Interviewer: What surface does this binder cover?

Designer: The target is a DUF2750 domain-containing protein from Shewanella. Our 67-residue minibinder lies across an acidic loop, neighbouring strands and a helical stretch that mixes acidic and hydrophobic side chains. All structures and binding outcomes here are computed, not measured.

Interviewer: Here is the target sequence: MSMMSQVAAFCREVYKTKLLWTIEFEDESLLQWFEEDGSQVLPFWSSESRVTKVIELLKDFDSGVPTSIELDEFEAEWVLDLVASNIRIGPNWTGENLSGTTFEANEMIRRIYRQGKQTSKNT

And the starting binder, our first baseline: RAQPIYRIGGQLFHPVEVDGRIYVTIPFRGRTYVFQLDTAAQRAEFLAFLREARAEAEAERRARRAQ

Co-folded model of the target and the binder:
Amino acid sequence: MSMMSQVAAFCREVYKTKLLWTIEFEDESLLQWFEEDGSQVLPFWSSESRVTKVIELLKDFDSGVPTSIELDEFEAEWVLDLVASNIRIGPNWTGENLSGTTFEANEMIRRIYRQGKQTSKNT
Amino acid sequence: RAQPIYRIGGQLFHPVEVDGRIYVTIPFRGRTYVFQLDTAAQRAEFLAFLREARAEAEAERRARRAQ
Repeated sequence: MSMMSQVAAFCREVYKTKLLWTIEFEDESLLQWFEEDGSQVLPFWSSESRVTKVIELLKDFDSGVPTSIELDEFEAEWVLDLVASNIRIGPNWTGENLSGTTFEANEMIRRIYRQGKQTSKNT
Repeated sequence: RAQPIYRIGGQLFHPVEVDGRIYVTIPFRGRTYVFQLDTAAQRAEFLAFLREARAEAEAERRARRAQ
């Protein structure tokens, strides 16, 4: 599945369910990812099942559990913090090396609404 | 060096480093708590607080839904 297809699915599914999913570890901390240049990314998934598959695939995540945040809480509470901290969003990342496209948090929100409304309208 | 990110309900909390020591500030139920996170005992104290605060936030959400 292409990265563009994964991004589109993320936006469509998050818009429909109003939930973003990520991973929380035994020490109560959230999943973070650091790219080779030191850039900080928070990966999110559009469903619990997508997160469960990632946890099952990657042994480094075996202490992790799925956790969700509502889209309106994410917009109201997390986006400003993530932007201020220069942390990007990685939607629906897959694979053994866990990789994908990243977006600035405000751009991620714009894409969710734009893509989700467009897809909802067509179905 | 990036610090862990913690969540209580819908809020995120970032520890900060000040003069080589790590602190996290948590506003909760009208009080402001400051935890130092440099030793295992300090981290254990924080995690115990965090778990209770998170459980209280979840119980409150469930109580609203029971109406």

What happens with R7→K and R51→N in the binder?

Designer: Predicted affinity is lower. In the baseline, R7 rests against target L30, I69 and W78 and hydrogen-bonds to T67 and the S68 backbone, while binder R51 forms a salt bridge with target E28. Lysine offers fewer hydrogen-bond donors and asparagine has no charge, so either could matter, but the mutant has no reliable pose to inspect.

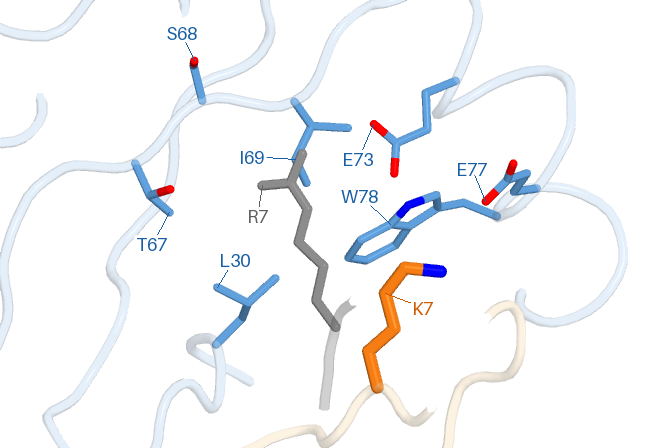
R7→K near target L30, T67, I69 and W78, with the old side chain gray, the new one orange and target residues blue. In every panel, a dashed line is a polar contact in that particular model; the discussion ignores those that don't recur across predictions.

Interviewer: And Q3→L with R7→L?

Designer: This mutant is predicted to bind worse, and its placement is uncertain. Binder Q3 bonds to target Q32 through its backbone, which leucine could also do. Leucine cannot supply the side-chain hydrogen bonds of binder R7, though that change is not isolated.

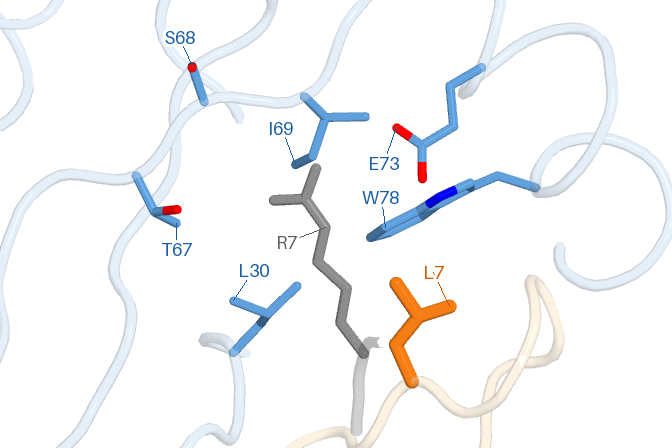
R7→L beside target L30, T67, S68 and W78.

Interviewer: How about Q11→K and R65→K?

Designer: The predicted effect is positive, making this the baseline. Binder R65 only grazes target E70, whereas K65 forms salt bridges with E70 and D72, a plausible source of the gain. Binder position 11 makes little contact before or after. Elsewhere, binder Y6 gains a hydrogen bond to target D27, and binder R7 loses its bonds to target T67 and S68.

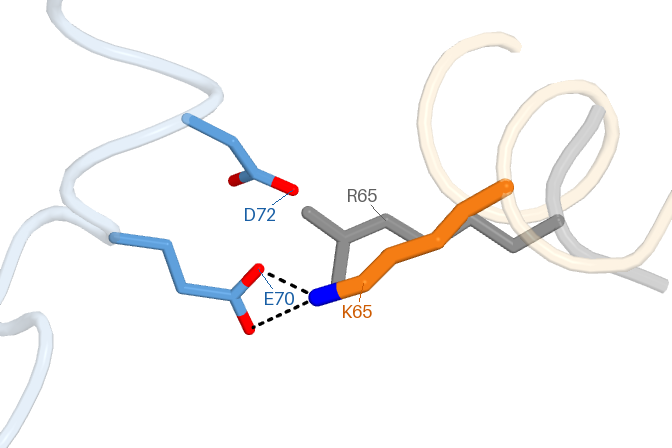
R65→K with target E70 and D72, the old binder laid onto the new pose.

Interviewer: What do R7→K and L12→F give?

Designer: Much lower predicted affinity, with no dependable pose. Binder R7 now has a salt bridge to target E24, and the backbone of binder L12 bonds to target D81. A shorter lysine or a bulkier phenylalanine might upset that arrangement.

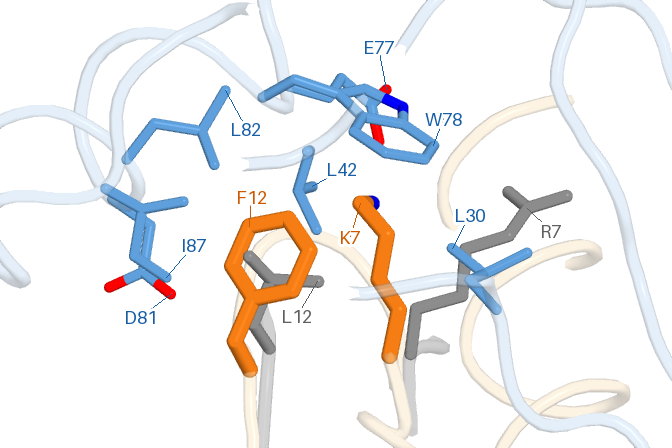
L12→F and R7→K among target L30, W78, D81 and L82.

Interviewer: Take Q3→S with L12→K.

Designer: The pair is predicted to bind worse. Binder Q3 lies against target F34, and serine offers less surface. Lysine at binder position 12 would bring a charge near hydrophobic target W78 and L82. Both explanations are inferences, since the mutant's position is unresolved.

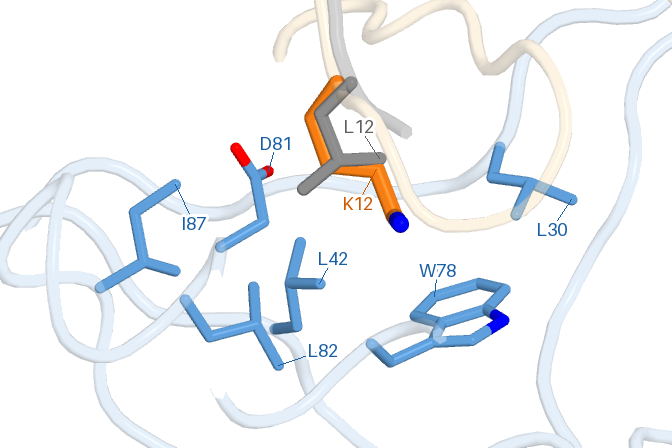
L12→K near target W78, D81, L82 and I87.

Interviewer: What about Q3→I and Y6→F?

Designer: The predicted effect is strongly negative. Binder Y6 covers target D27, E28 and S29 and hydrogen-bonds to D27; phenylalanine keeps the ring but lacks the hydroxyl. Isoleucine puts a branched side chain beside target Q32 and F34. Without a trustworthy pose, I cannot say which contacts survive.

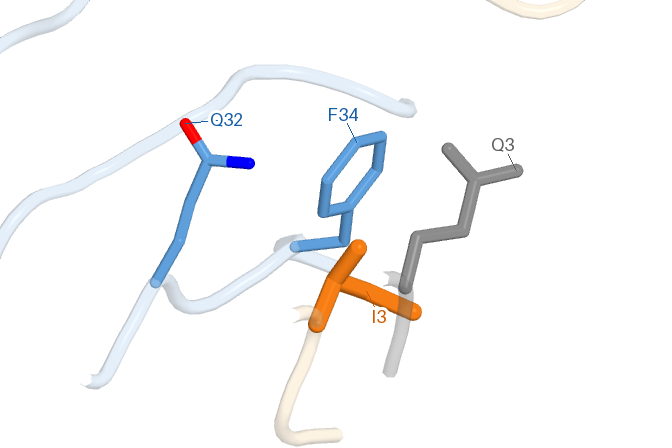
Q3→I beside target Q32 and F34.

Interviewer: And R1→Q together with R7→Q?

Designer: Predicted affinity is much higher, and both changes enter the baseline. Binder Q7 replaces the salt bridge to target E24 with a hydrogen bond and still rests on L30 and W78. Binder position 1 goes from brushing target F34 to having no steady partner. Meanwhile, binder K11 gains a salt bridge to target E77, and binder A2 and L12 settle against target F34 and W78 respectively. The benefit may lie in that wider adjustment, and neither change can take the credit alone.

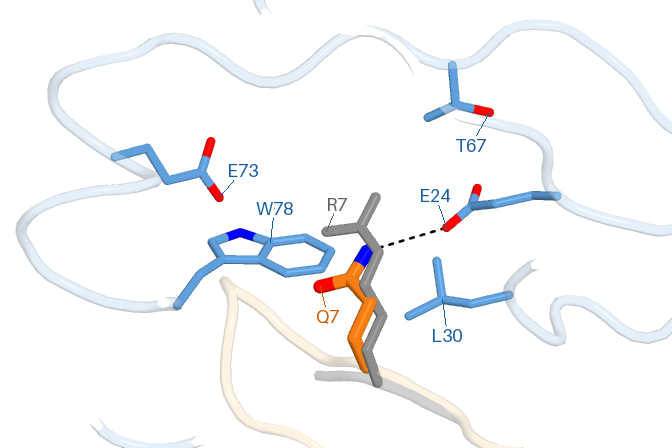
R7→Q with target E24, L30 and W78.

Interviewer: How do A2→F and Y6→K fare?

Designer: The mutant is predicted to bind far worse and cannot be placed reliably. Phenylalanine may be too large where binder A2 meets target F34. Lysine might seem suited to target E28, but it gives up the ring that binder Y6 lays against E28 and S29.

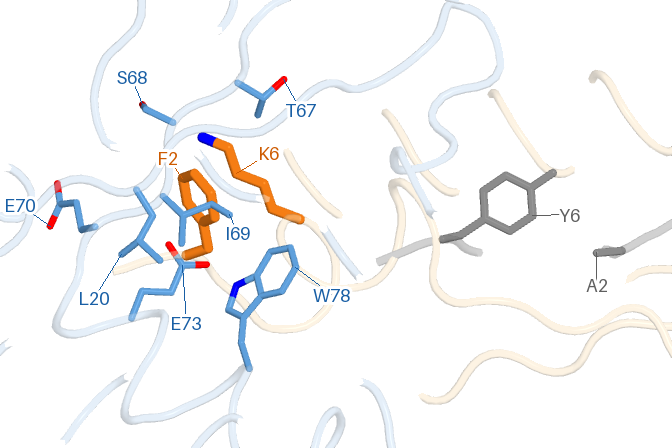
Y6→K and A2→F laid onto the baseline pose, with target T67, I69, E70 and W78.

Interviewer: What follows from G10→Y and L12→I?

Designer: Predicted affinity is far lower, and no clear pose emerges. Binder G10 skims target E73, E77, W78 and D81, perhaps leaving no room for tyrosine. Binder L12 fits against target W78, D81 and L82, where isoleucine's different branching could also be a problem.

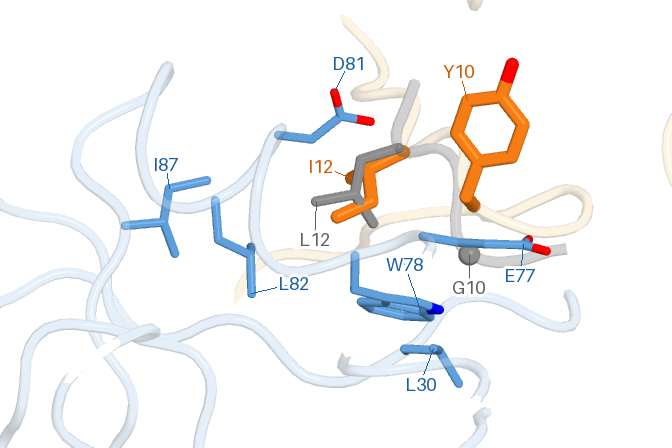
L12→I and G10→Y near target E77, W78, D81 and L82.

Interviewer: In the binder's helix, what about L50→F and R54→P?

Designer: They have a large negative predicted effect. Binder L50 touches target E28, and binder R54 forms salt bridges with target E24 and E28. Proline removes that charge and tends to break helices, a likely cause, though the pose is uncertain and phenylalanine may contribute.

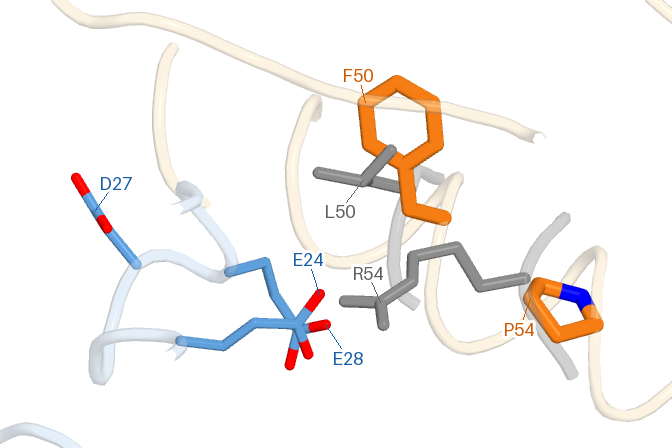
R54→P and L50→F laid onto the baseline pose, with target E24, D27 and E28.

Interviewer: And L12→H with L50→R?

Designer: This one is predicted to bind much worse, with no convincing placement. Histidine is more polar than leucine and may suit target W78 and L82 poorly. Arginine could in principle pair with target E28, which binder L50 touches, but any such benefit fails to carry the pair.

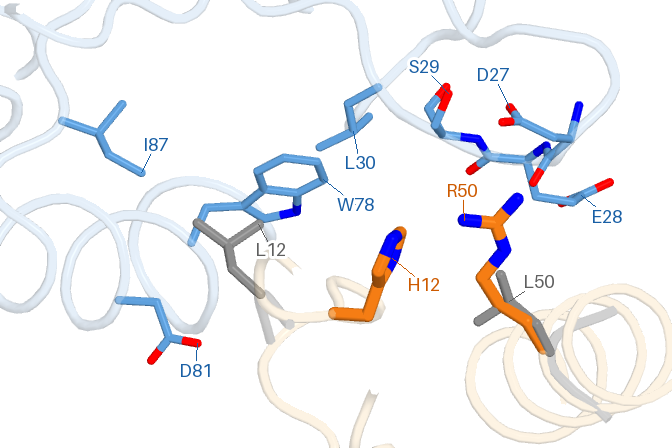
L12→H and L50→R laid onto the baseline pose, with target E28, L30, W78 and D81.

Interviewer: What do K11→H and L47→A do?

Designer: They leave predicted affinity much lower. Binder position 11 trades its salt bridge with target E77 for a hydrogen bond and packing with D81. Binder L47 leans on target D27 and E28, while alanine scarcely reaches E28. Binder Q7 also loses its bond to target E24. New backbone bonds near the binder's N-terminus apparently do not compensate.

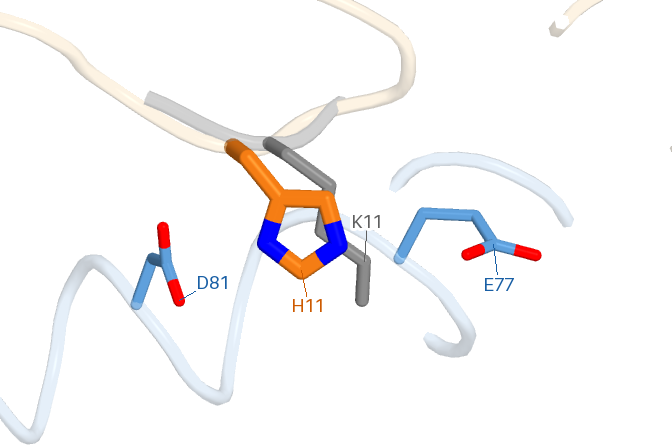
K11→H with target E77 and D81.

Interviewer: Consider I5→L and R54→L.

Designer: The predicted effect is sharply negative, and the new contacts cannot be read reliably. Binder I5 pairs backbone to backbone with target L30 and nestles against L30 and Q32, a fit leucine may alter. At binder position 54, leucine suits a helix but cannot keep the salt bridges to target E24 and E28.

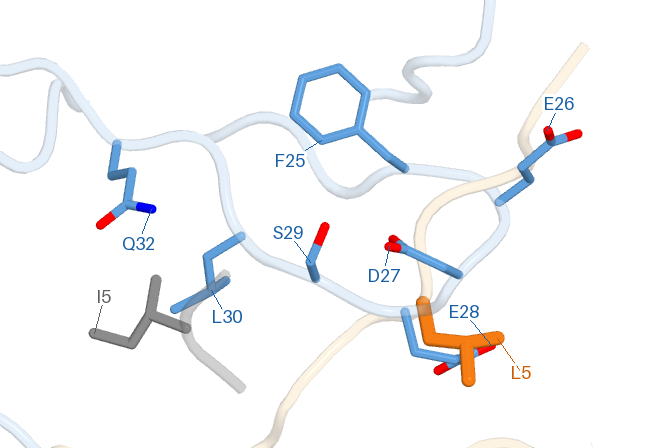
I5→L laid onto the baseline pose, with target E28, S29, L30 and Q32.

Interviewer: How about Q7→R and H14→Q?

Designer: The mutant is predicted to bind better and becomes the baseline. Binder R7 regains the salt bridge to target E24 and stays against W78. Binder H14 has only glancing contacts, whereas Q14 hydrogen-bonds to target Q32. Target E77 loses binder K11 but gains a salt bridge from binder R64 and a backbone bond from binder G10. Swaps in both directions at position 7 accompany gains, each with a second change, so they do not tell us which residue is better there.

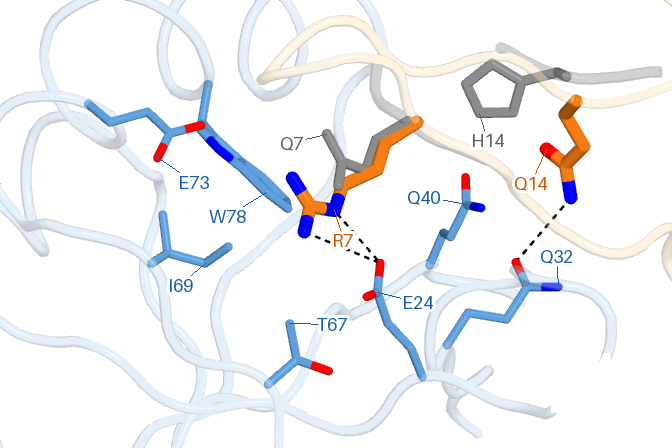
Q7→R and H14→Q with target E24, Q32, Q40 and W78.

Interviewer: And Y6→T with K11→N?

Designer: Predicted affinity is far lower, with no settled pose. Binder K11 now hardly meets the target, so suspicion falls on binder position 6, where threonine has less surface than tyrosine to lay against target E28 and S29. An effect of asparagine remains possible.

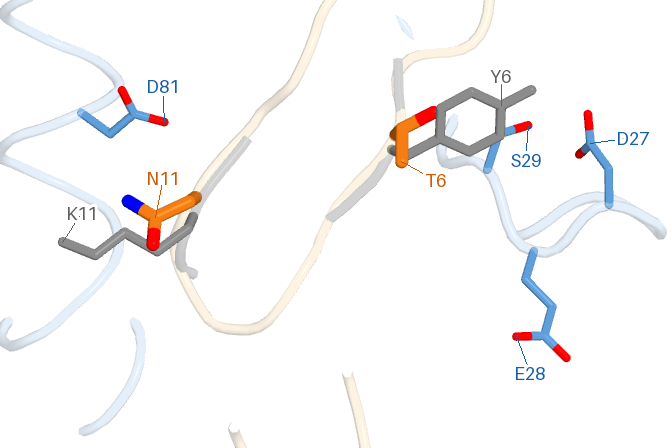
Y6→T and K11→N with target D27, E28, S29 and D81.

Interviewer: What happens with Y6→K and G9→R?

Designer: Despite adding positive charge against an acidic target, the mutant is predicted to bind much worse. It loses the ring against target E28 and S29, and arginine may strain the binder loop where G9 passes target E73, E77 and W78. The pose is too uncertain to confirm either idea.

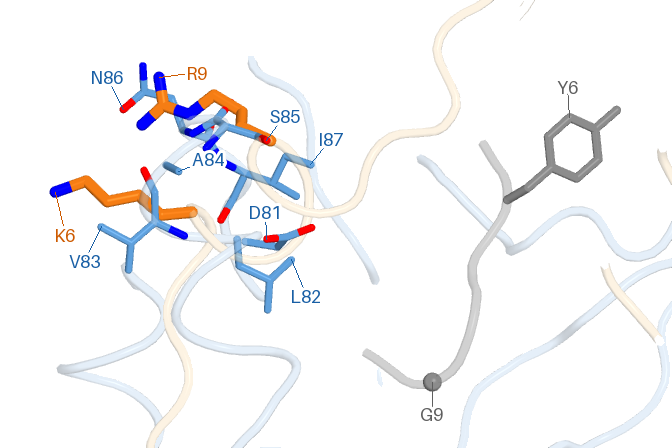
Y6→K and G9→R laid onto the baseline pose, with target D81 through I87.

Interviewer: What about I5→L and Q14→Y?

Designer: The predicted effect is strongly negative. Binder L5 keeps the backbone bond to target L30 but no longer packs against it. Binder Y14 bonds to target Q40 instead of Q32. Binder L12 also loses its packing with target W78 and L82 and its backbone bond to D81, suggesting that the changes dislodge a neighbouring part of the interface.

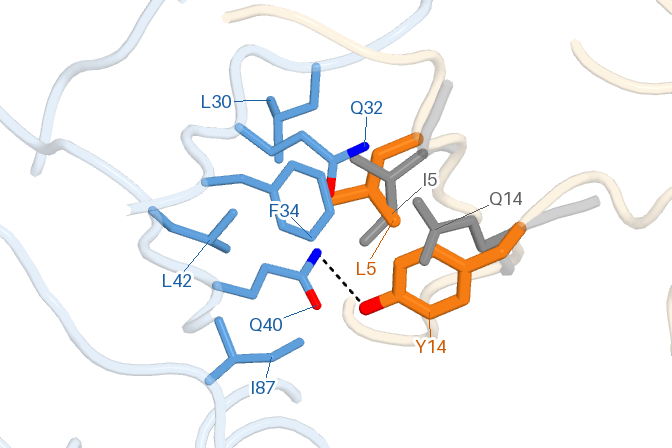
I5→L and Q14→Y with target L30, Q32 and Q40.

Interviewer: Which design ranks best overall?

Designer: The one carrying R1→Q, Q11→K, H14→Q and R65→K, with position 7 back at arginine. It is predicted to bind far better than the start, with a confidently modelled interface.

Its sequence is: QAQPIYRIGGKLFQPVEVDGRIYVTIPFRGRTYVFQLDTAAQRAEFLAFLREARAEAEAERRARKAQ

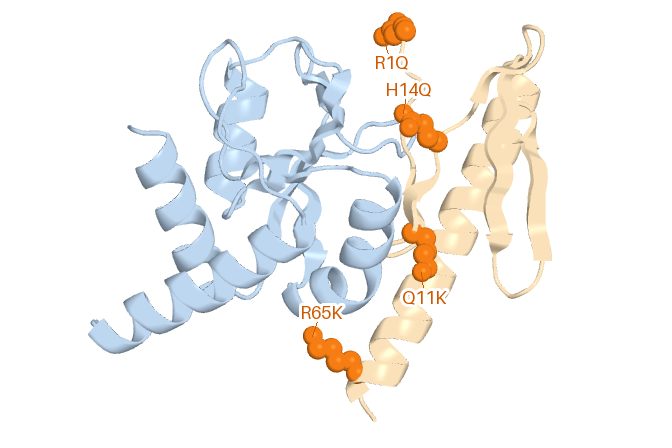
The whole final complex, with the target pale blue, the binder pale orange and side chains that differ from the start as orange spheres.

Interviewer: So what does this target want from a binder?

Designer: The predictions favor a closely fitted centre: binder I5 paired with target L30, a tyrosine at binder position 6 against target E28 and S29, and a leucine at binder position 12 against target W78 and L82. Binder position 7 suits a long polar side chain, arginine or glutamine, reaching both target E24 and W78. Glutamine at binder position 14 adds a hydrogen bond to target Q32.

Around that centre, they favor positive charges along the binder's helix: R51 and R54 for target E28 and E24, and binder R61, R64 and K65 for target E70, D72, E73 and E77. Because the changes come in pairs, the warnings for single positions are tentative. Still, the predictions argue against replacing binder I5, Y6, L12 or R54, putting bulky residues in place of binder G9 or G10, and adding positive charge at the expense of packing.